Designing a nanobody against a DUF7352 domain-containing protein

The target is a DUF7352 domain-containing protein from Pseudomonadota, and the sequence used here may be just one domain of it.

Target sequence: MTSTVWKATLQLRDVQDITVPEGAEMLTAREQHGQVCVWFKCDPLALKVKRRIALVGTGHPAPDDARYLGSAHLDGGHLILHVFERGAS

Starting nanobody (VHH): QVQLQESGGGLVQAGGSLRLSCAASGTLSNIIAMGWYRQAPGKERELVASIFKGGSTNYADSVKGRFTISRDNAKNTVYLQMNSLKPEDTAVYYCAVLRWGDGPDSRLKEYWGQGTQVTVSS

Computed backbone of the complex, before any changes:
């Protein structure tokens, strides 16, 4: 079994699906080059499935059944988006 | 509600220039960013350029150095200056606004214009 770390770049949307290899282990989410990114450890040969990601602002309602992946600091710190995976538990 | 009025599209020869404008009206509190997306036939909609409330900008790699986004806060208007146009830039260009929603469910909300056609002939 060979594992690697891949990256997905997120759109600035309330909720979105990303396509990742099945069984991917979500590692962290943060800003890279002005974009919100998620890194995950995966088997590149696994079949692709969709995972649901939510972006939440500070002071706004967070999803109840979600796992926190990290936060992205955008716009020189004026915008902070907290990244959650929904449906994880 | 946010209403977006786009203008400035059209037909232009390769190497030419166009300037797109997008005037926003309606509920303009809590705006996070304004920007331009484009969609060519058979392709997915892609980000072209965006400008955040704090002034940060993002550009697609394919347009860097050729396109410039700017805004006029007094007019709630965003502009896209498109120089050195190529046939590959042919698409419908959409203005978009990202804001925090009002009320108890203050989530990210996306608002879109109707789109304006840009056609670049060789």
């Amino acid at each position: 079994m060979t594992s690697t770390v891949w990256k997905a770049t997120l759109q600035l949307r309330d909720v979105q699906d990303i396509t990742v290899p099945e069984g991917a282990e979500m590692l962290t989410a943060r800003e890279q080059h002005g974009q919100v990114c998620v890194w995950f450890k995966c088997d590149p040969l696994a079949l692709k499935v969709k995972r649901r990601i939510a972006l939440v602002g500070t002071g706004h309602p967070a999803p109840d059944d979600a796992r926190y992946l990290g936060s992205a600091h955008l716009d020189g710190g004026h915008l902070i988006l907290h990244v959650f995976e929904r449906g994880a538990s | 509600q946010v209403q977006l009025q786009e203008s400035g599209g059209g037909l232009v020869q390769a190497g030419g220039s166009l300037r797109l404008s997008c005037a926003a009206s309606g509920t303009l509190s809590n705006i996070i960013a304004m920007g331009w997306y484009r969609q060519a036939p058979g392709k997915e909609r892609e980000l072209v350029a965006s400008i955040f409330k704090g002034g940060s900008t993002n550009y697609a790699d394919s347009v860097k150095g050729r396109f410039t986004i700017s805004r006029d806060n007094a007019k709630n208007t965003v502009y896209l200056q498109m120089n050195s146009l190529k046939p590959e830039d042919t698409a419908v260009y959409y203005c978009a606004v990202l804001r925090w929603g009002d009320g108890p469910d203050s989530r990210l909300k996306e608002y879109w214009g109707q789109g304006t056609q840009v056609t670049v002939s060789s």

The site spans strands and loops of the target, mixing nonpolar L12, L55, L79 and L81 with charged R13, D14 and D75 and the histidines H60 and H78. Residues are numbered sequentially along each chain, without an antibody numbering scheme.

The nanobody starts with two binding loops doing most of the touching. In CDR2, F52 rests against target L12, D75 and L79, while the backbone of residues 54 to 56 hydrogen-bonds to D75. CDR3 meets target L12 to D14, G57, H60 and L81.

Each design makes substitutions in the template, meaning the best nanobody so far. All structures are generated by a model, and the effects on binding are predicted from them, not measured.

1. With S56Q and W100H, the predicted grip on the target loosens. Binder W100 lies against target G57, H60 and L81, whereas the smaller histidine reaches only H60. Binder Q56 still hydrogen-bonds to target D75 and adds the backbone of G76. Uncovering the nonpolar patch beneath the tryptophan is the likelier cost, though the two substitutions are not separated.

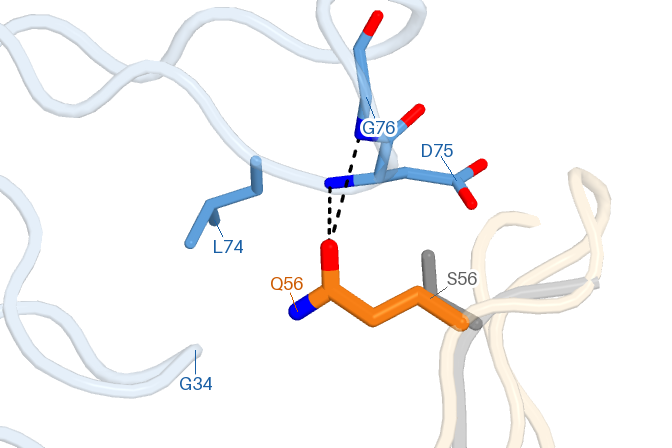
S56Q, with the old side chain in gray, the new one in orange, and target G34, L74, D75 and G76 in blue. Throughout, dashed lines are the polar contacts of just the one model drawn; a bond that most other predictions lack is treated as absent in the text.

2. Next come S56Y and R107A, which are predicted to reduce binding. Tyrosine leans on target D75 and G76 and keeps the backbone hydrogen bond, but loses the one that serine's hydroxyl makes to D75. Alanine gives up arginine's salt bridge to target D14. Either lost polar contact could account for the result.

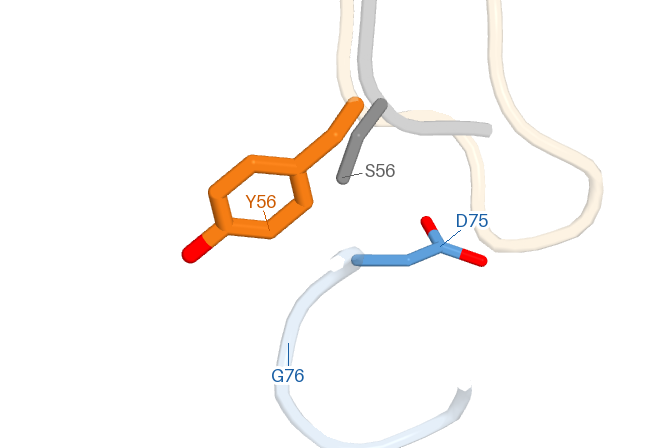
S56Y beside target D75 and G76.

3. For W100N with E110R, the computed call is much worse. No reliable binding arrangement emerges, so any explanation rests on the old contacts. Asparagine is probably too small and polar to cover target G57 and L81 as tryptophan does, and arginine puts a positive charge where glutamate pairs with target R13.

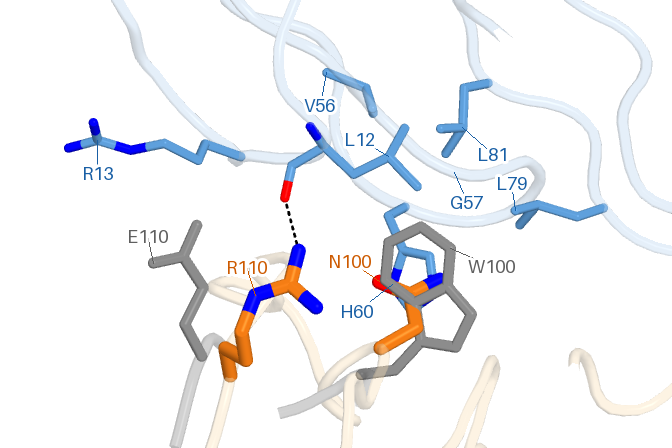
W100N and E110R with target R13, G57, H60 and L81.

4. With K53R and W100S, predicted binding comes out far weaker than for the template, and the nanobody cannot be placed with confidence. Binder K53 only grazes target D75, and arginine preserves its charge. Suspicion therefore falls on exchanging the broad tryptophan ring for a tiny polar side chain.

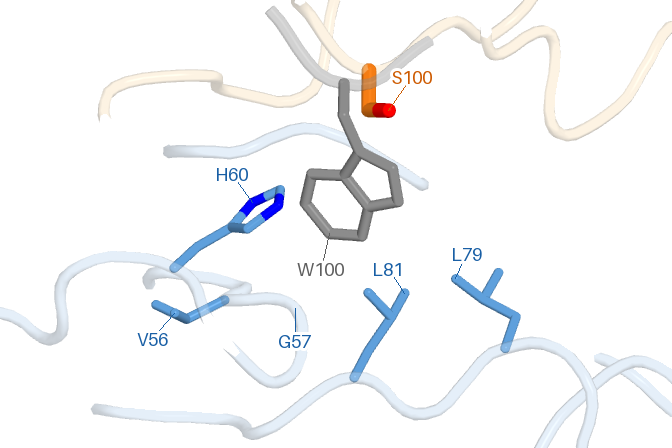
W100S near target G57, H60, L79 and L81.

5. The modelled grip of the design carrying S56G, P104K, S106G and R107E loosens sharply, and its position on the target is uncertain. The glycines remove hydroxyls that bond to target D75 and H60, while glutamate would face the like charge of target D14. Binder P104 has no steady contact, but losing a proline and gaining glycines may also make the loops floppier.

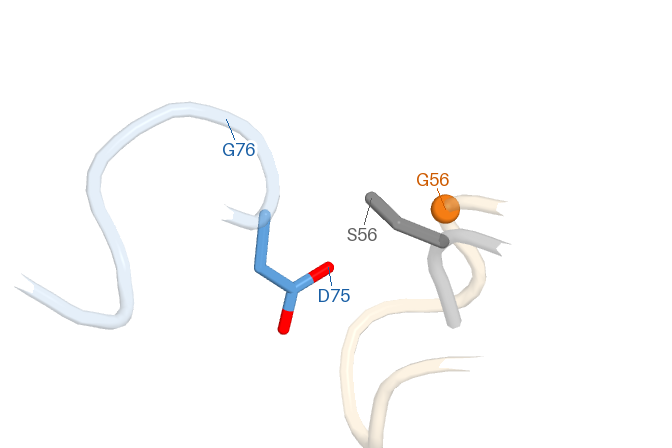
S56G next to target D75 and G76.

6. F52Y and L108R together are predicted to reduce binding greatly. There is no dependable structure to inspect. In the template, binder F52 touches two target leucines, where an added hydroxyl may fit poorly. Binder L108 sits against target R13 and D14, so arginine brings a charge close to both a like and an opposite one, with nonpolar surface nearby.

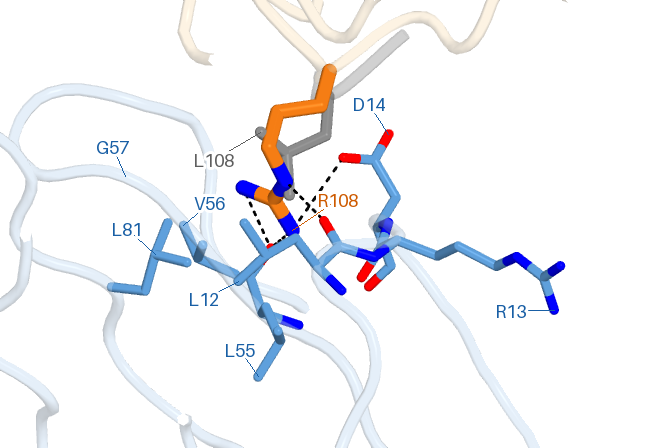
L108R among target L12, R13, D14, L55 and L81.

7. For G54F with L108F, the predicted call is better. Binder F54 keeps the backbone bond to target D75 and adds packing against D75 and H78. Binder F108 extends beyond target R13 and D14 to L12 and L81, and both it and binder K53 gain backbone hydrogen bonds. The extra buried surface plausibly outweighs losses elsewhere, including binder I32's contact with target L79. Both substitutions enter the template.

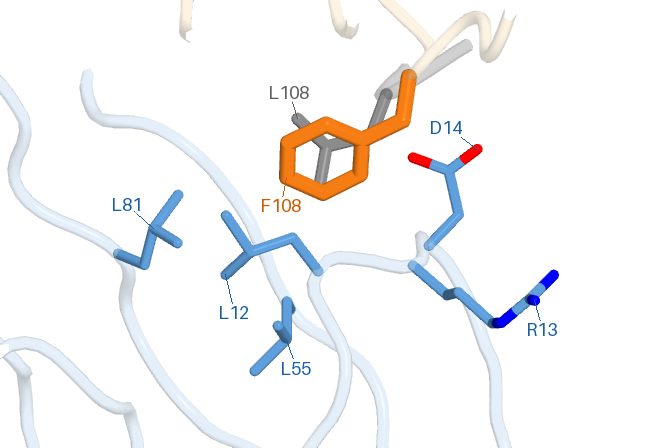
L108F with target L12, R13, D14, L55 and L81.

8. With F54N and L98M, computed binding is far weaker than for the new template. Asparagine still touches target D75 and H78 and even hydrogen-bonds to H78, but methionine hardly reaches target L12. The backbone bonds from binder K53 and F108 also disappear. Several contacts form elsewhere, so the size of the drop is not well explained.

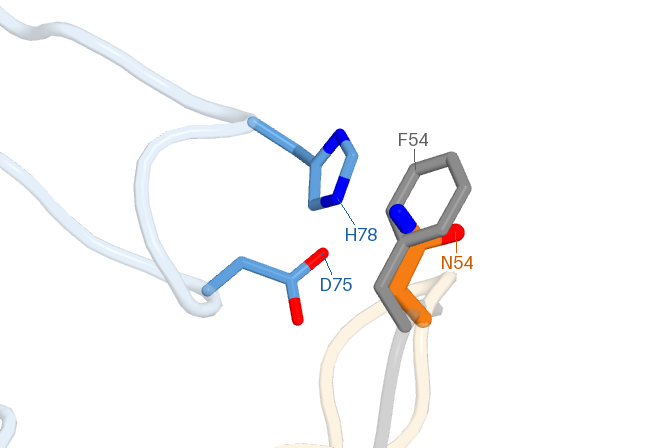
F54N beside target D75 and H78.

9. R107I and F108V loosen the predicted grip considerably. Isoleucine only brushes target D14. Valine retains target R13 but loses phenylalanine's contacts with L12, D14 and L81, suggesting that a short, branched side chain cannot span the distance to the target's leucines.

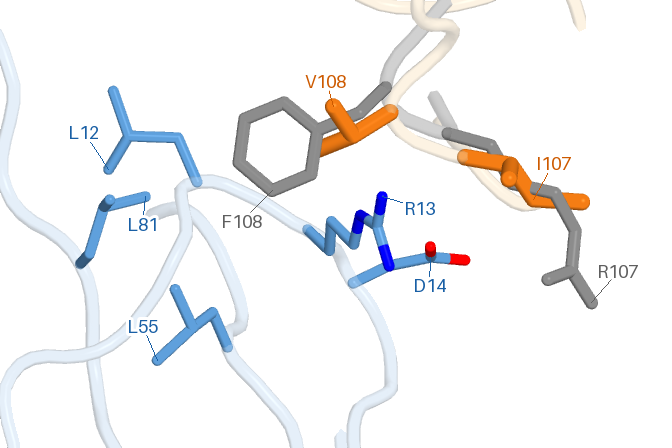
F108V and R107I with target L12, R13, D14 and L81.

10. For F54K and G55S, the prediction is reduced binding. Lysine still lies along target D75 and H78, and serine, like the glycine before it, makes little contact. Binder K53 loses its backbone bond to D75. A positive charge near this aspartate looks attractive, yet no salt bridge appears, and a flexible lysine may pack less well than a ring.

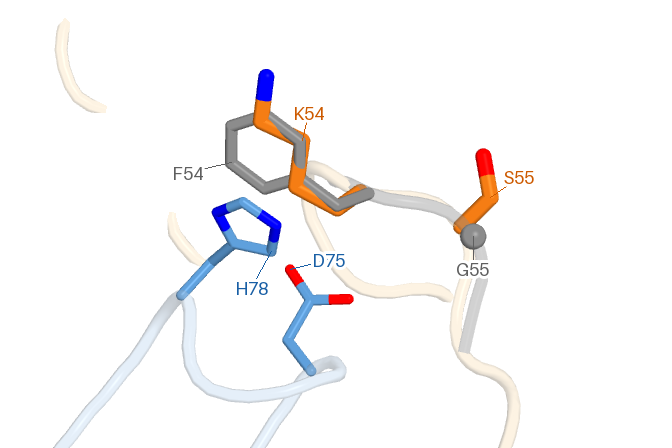
F54K and G55S near target D75 and H78.

11. W100T with R107K draws a computed call of worse. Lysine preserves the contact with target D14, but threonine finds no steady partner where tryptophan covers target G57, H60, L79 and L81. Binder S106 also slips off H60. Leaving that patch bare again seems the likely cause.

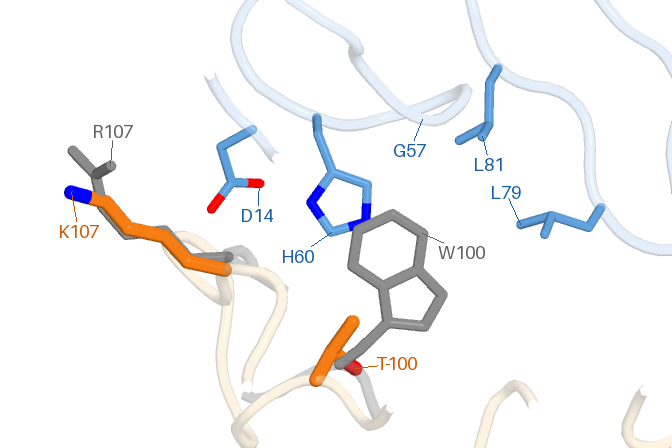
W100T and R107K with target D14, G57, H60, L79 and L81.

12. With F54G, R107L, F108L and E110T, predicted binding comes out weaker than for the template. Reverting the two phenylalanines removes their contacts with target H78, L12 and L81, and threonine cannot keep the salt bridge to target R13. Binder L107 still touches target D14. The result fits a role for the two rings without isolating either.

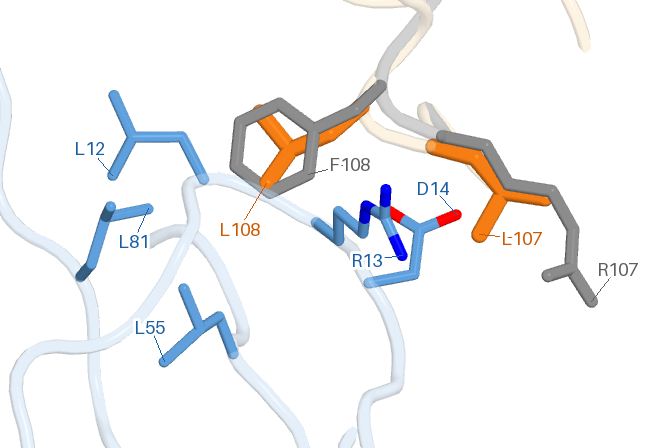
F108L and R107L among target L12, R13, D14 and L81.

13. The modelled grip of the G55F and S106L design neither tightens nor loosens appreciably. The new ring scarcely meets target D75, so its bulk buys little. Leucine stays against target H60 and adds a backbone bond, perhaps offsetting the lost salt bridge between binder E110 and target R13. The template is unchanged.

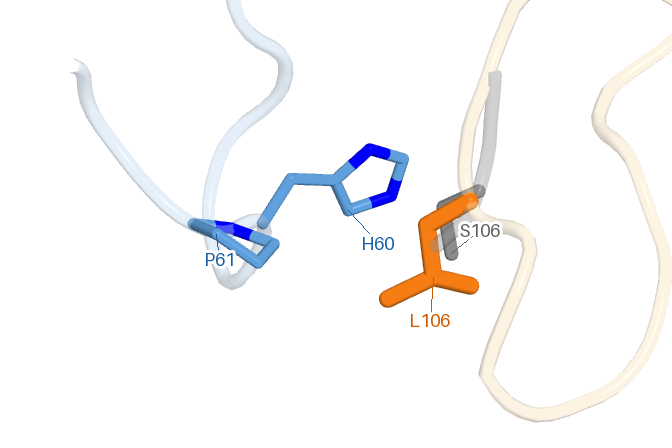
S106L beside target H60 and P61.

14. F54L and S106R are predicted to leave binding about the same. Leucine takes over the packing against target D75 and H78, and arginine remains against target H60, although binder E110 again loses its salt bridge. Position 54 may need nonpolar bulk more than a ring as such. Neither substitution is kept.

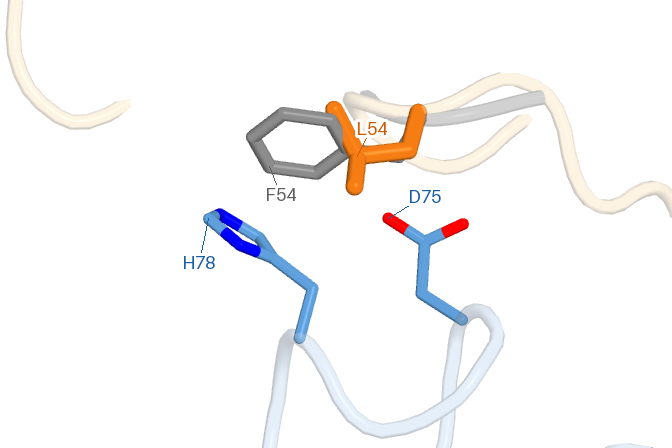
F54L next to target D75 and H78.

15. For F52Y, F54N, W100H and E110D, the computed call is much worse, with no trustworthy placement on the target. Three packing residues become more polar at once, and aspartate shortens the reach toward target R13. Weakening both loops together is a reasonable guess, but the blame cannot be divided.

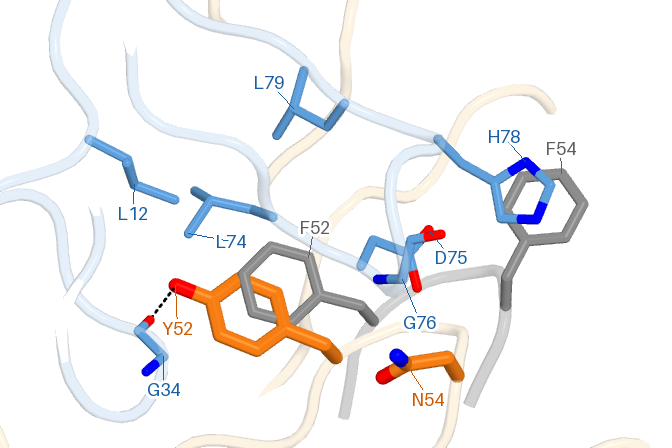
F52Y and F54N with target L12, D75, H78 and L79.

16. With F54E and L98Y, expected binding is weaker than for the template. Both side chains keep their neighbors, target D75 and H78 for glutamate and L12 for tyrosine. However, binder K53 and F108 lose backbone bonds, and S106 leaves target H60. Repulsion between glutamate and D75 may contribute.

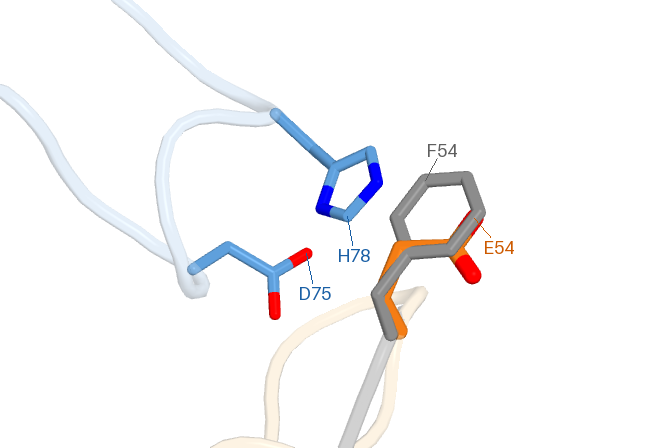
F54E near target D75 and H78.

17. S56Q and N58I tighten the predicted grip. Glutamine retains the main-chain bond to target D75 and directs its side chain to that residue's backbone. Isoleucine gives up a hydrogen bond to target G34 but lies against both G34 and Q35. Broader packing may be the gain, and the presence of S56Q here strengthens the suspicion against W100H in design 1. Both substitutions join the template.

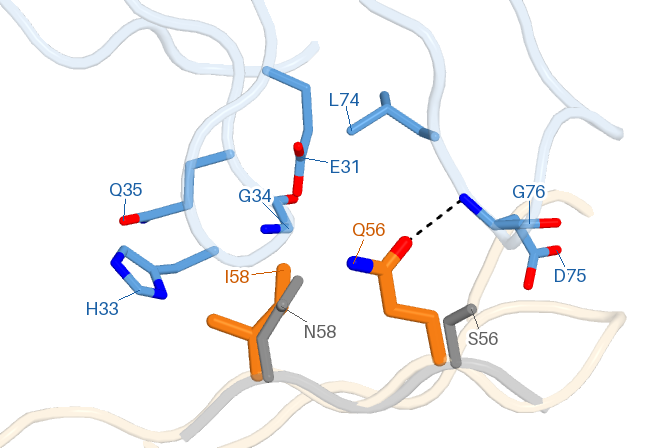
S56Q and N58I with target E31, G34, Q35 and D75.

18. With I58A, W100R, D105Y and R107F, computed binding comes out stronger than for the template. Binder R100 only hydrogen-bonds to target H60, but F107 now covers target G57, H60, L79 and L81, the very patch that tryptophan vacates. Position 107 also trades its salt bridge with target D14 for a backbone bond. Binder Y105 settles on target P61, and although A58 keeps only target G34, binder L47 picks up Q35 and Q56 bonds to target E31. The handover between rings probably explains why W100 can go this time. All four substitutions are kept.

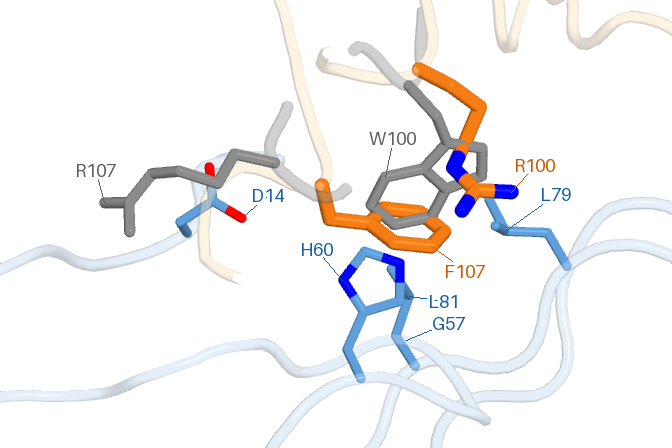
R107F and W100R with target D14, G57, H60, L79 and L81.

Design 18 is the best overall, with a confidently modelled interface and far better predicted binding than the start. It carries G54F, S56Q, N58A, W100R, D105Y, R107F and L108F.

Final nanobody: QVQLQESGGGLVQAGGSLRLSCAASGTLSNIIAMGWYRQAPGKERELVASIFKFGQTAYADSVKGRFTISRDNAKNTVYLQMNSLKPEDTAVYYCAVLRRGDGPYSFFKEYWGQGTQVTVSS

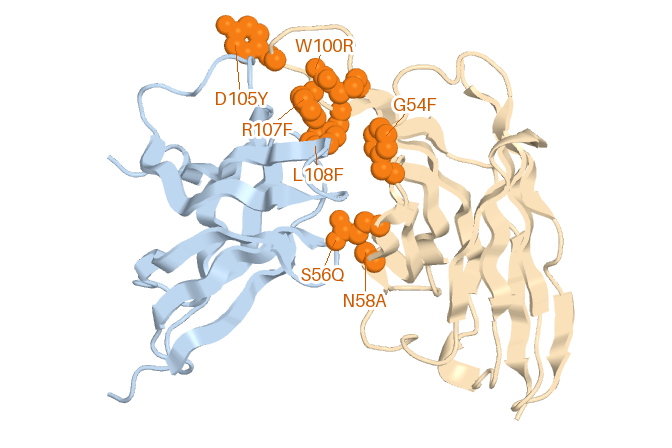
The whole final complex, with the target in pale blue, the binder in pale orange, and side chains that differ from the start as orange spheres.

Because every design changes several residues, the preferences of single positions remain inferences. The predictions chiefly favor an aromatic cover for target G57, H60, L79 and L81, supplied by either W100 or F107 of the binder. Beside it they favor a large nonpolar side chain at binder 108, with phenylalanine reaching target L12 and L81. Binder F52 and L98 complete the packing around L12, and E110 pairs with target R13, though that salt bridge seems expendable.

Around target D75, the predictions favor backbone hydrogen bonds from binder 53 to 56, phenylalanine or leucine at 54 against target H78, and a hydrogen-bonding serine or glutamine at 56. Binder 106 appears tolerant of larger side chains. They weigh against polar or charged residues at 54, valine or arginine at 108, charge reversals facing target R13 and D14, and removing the ring over the target's nonpolar patch without supplying another.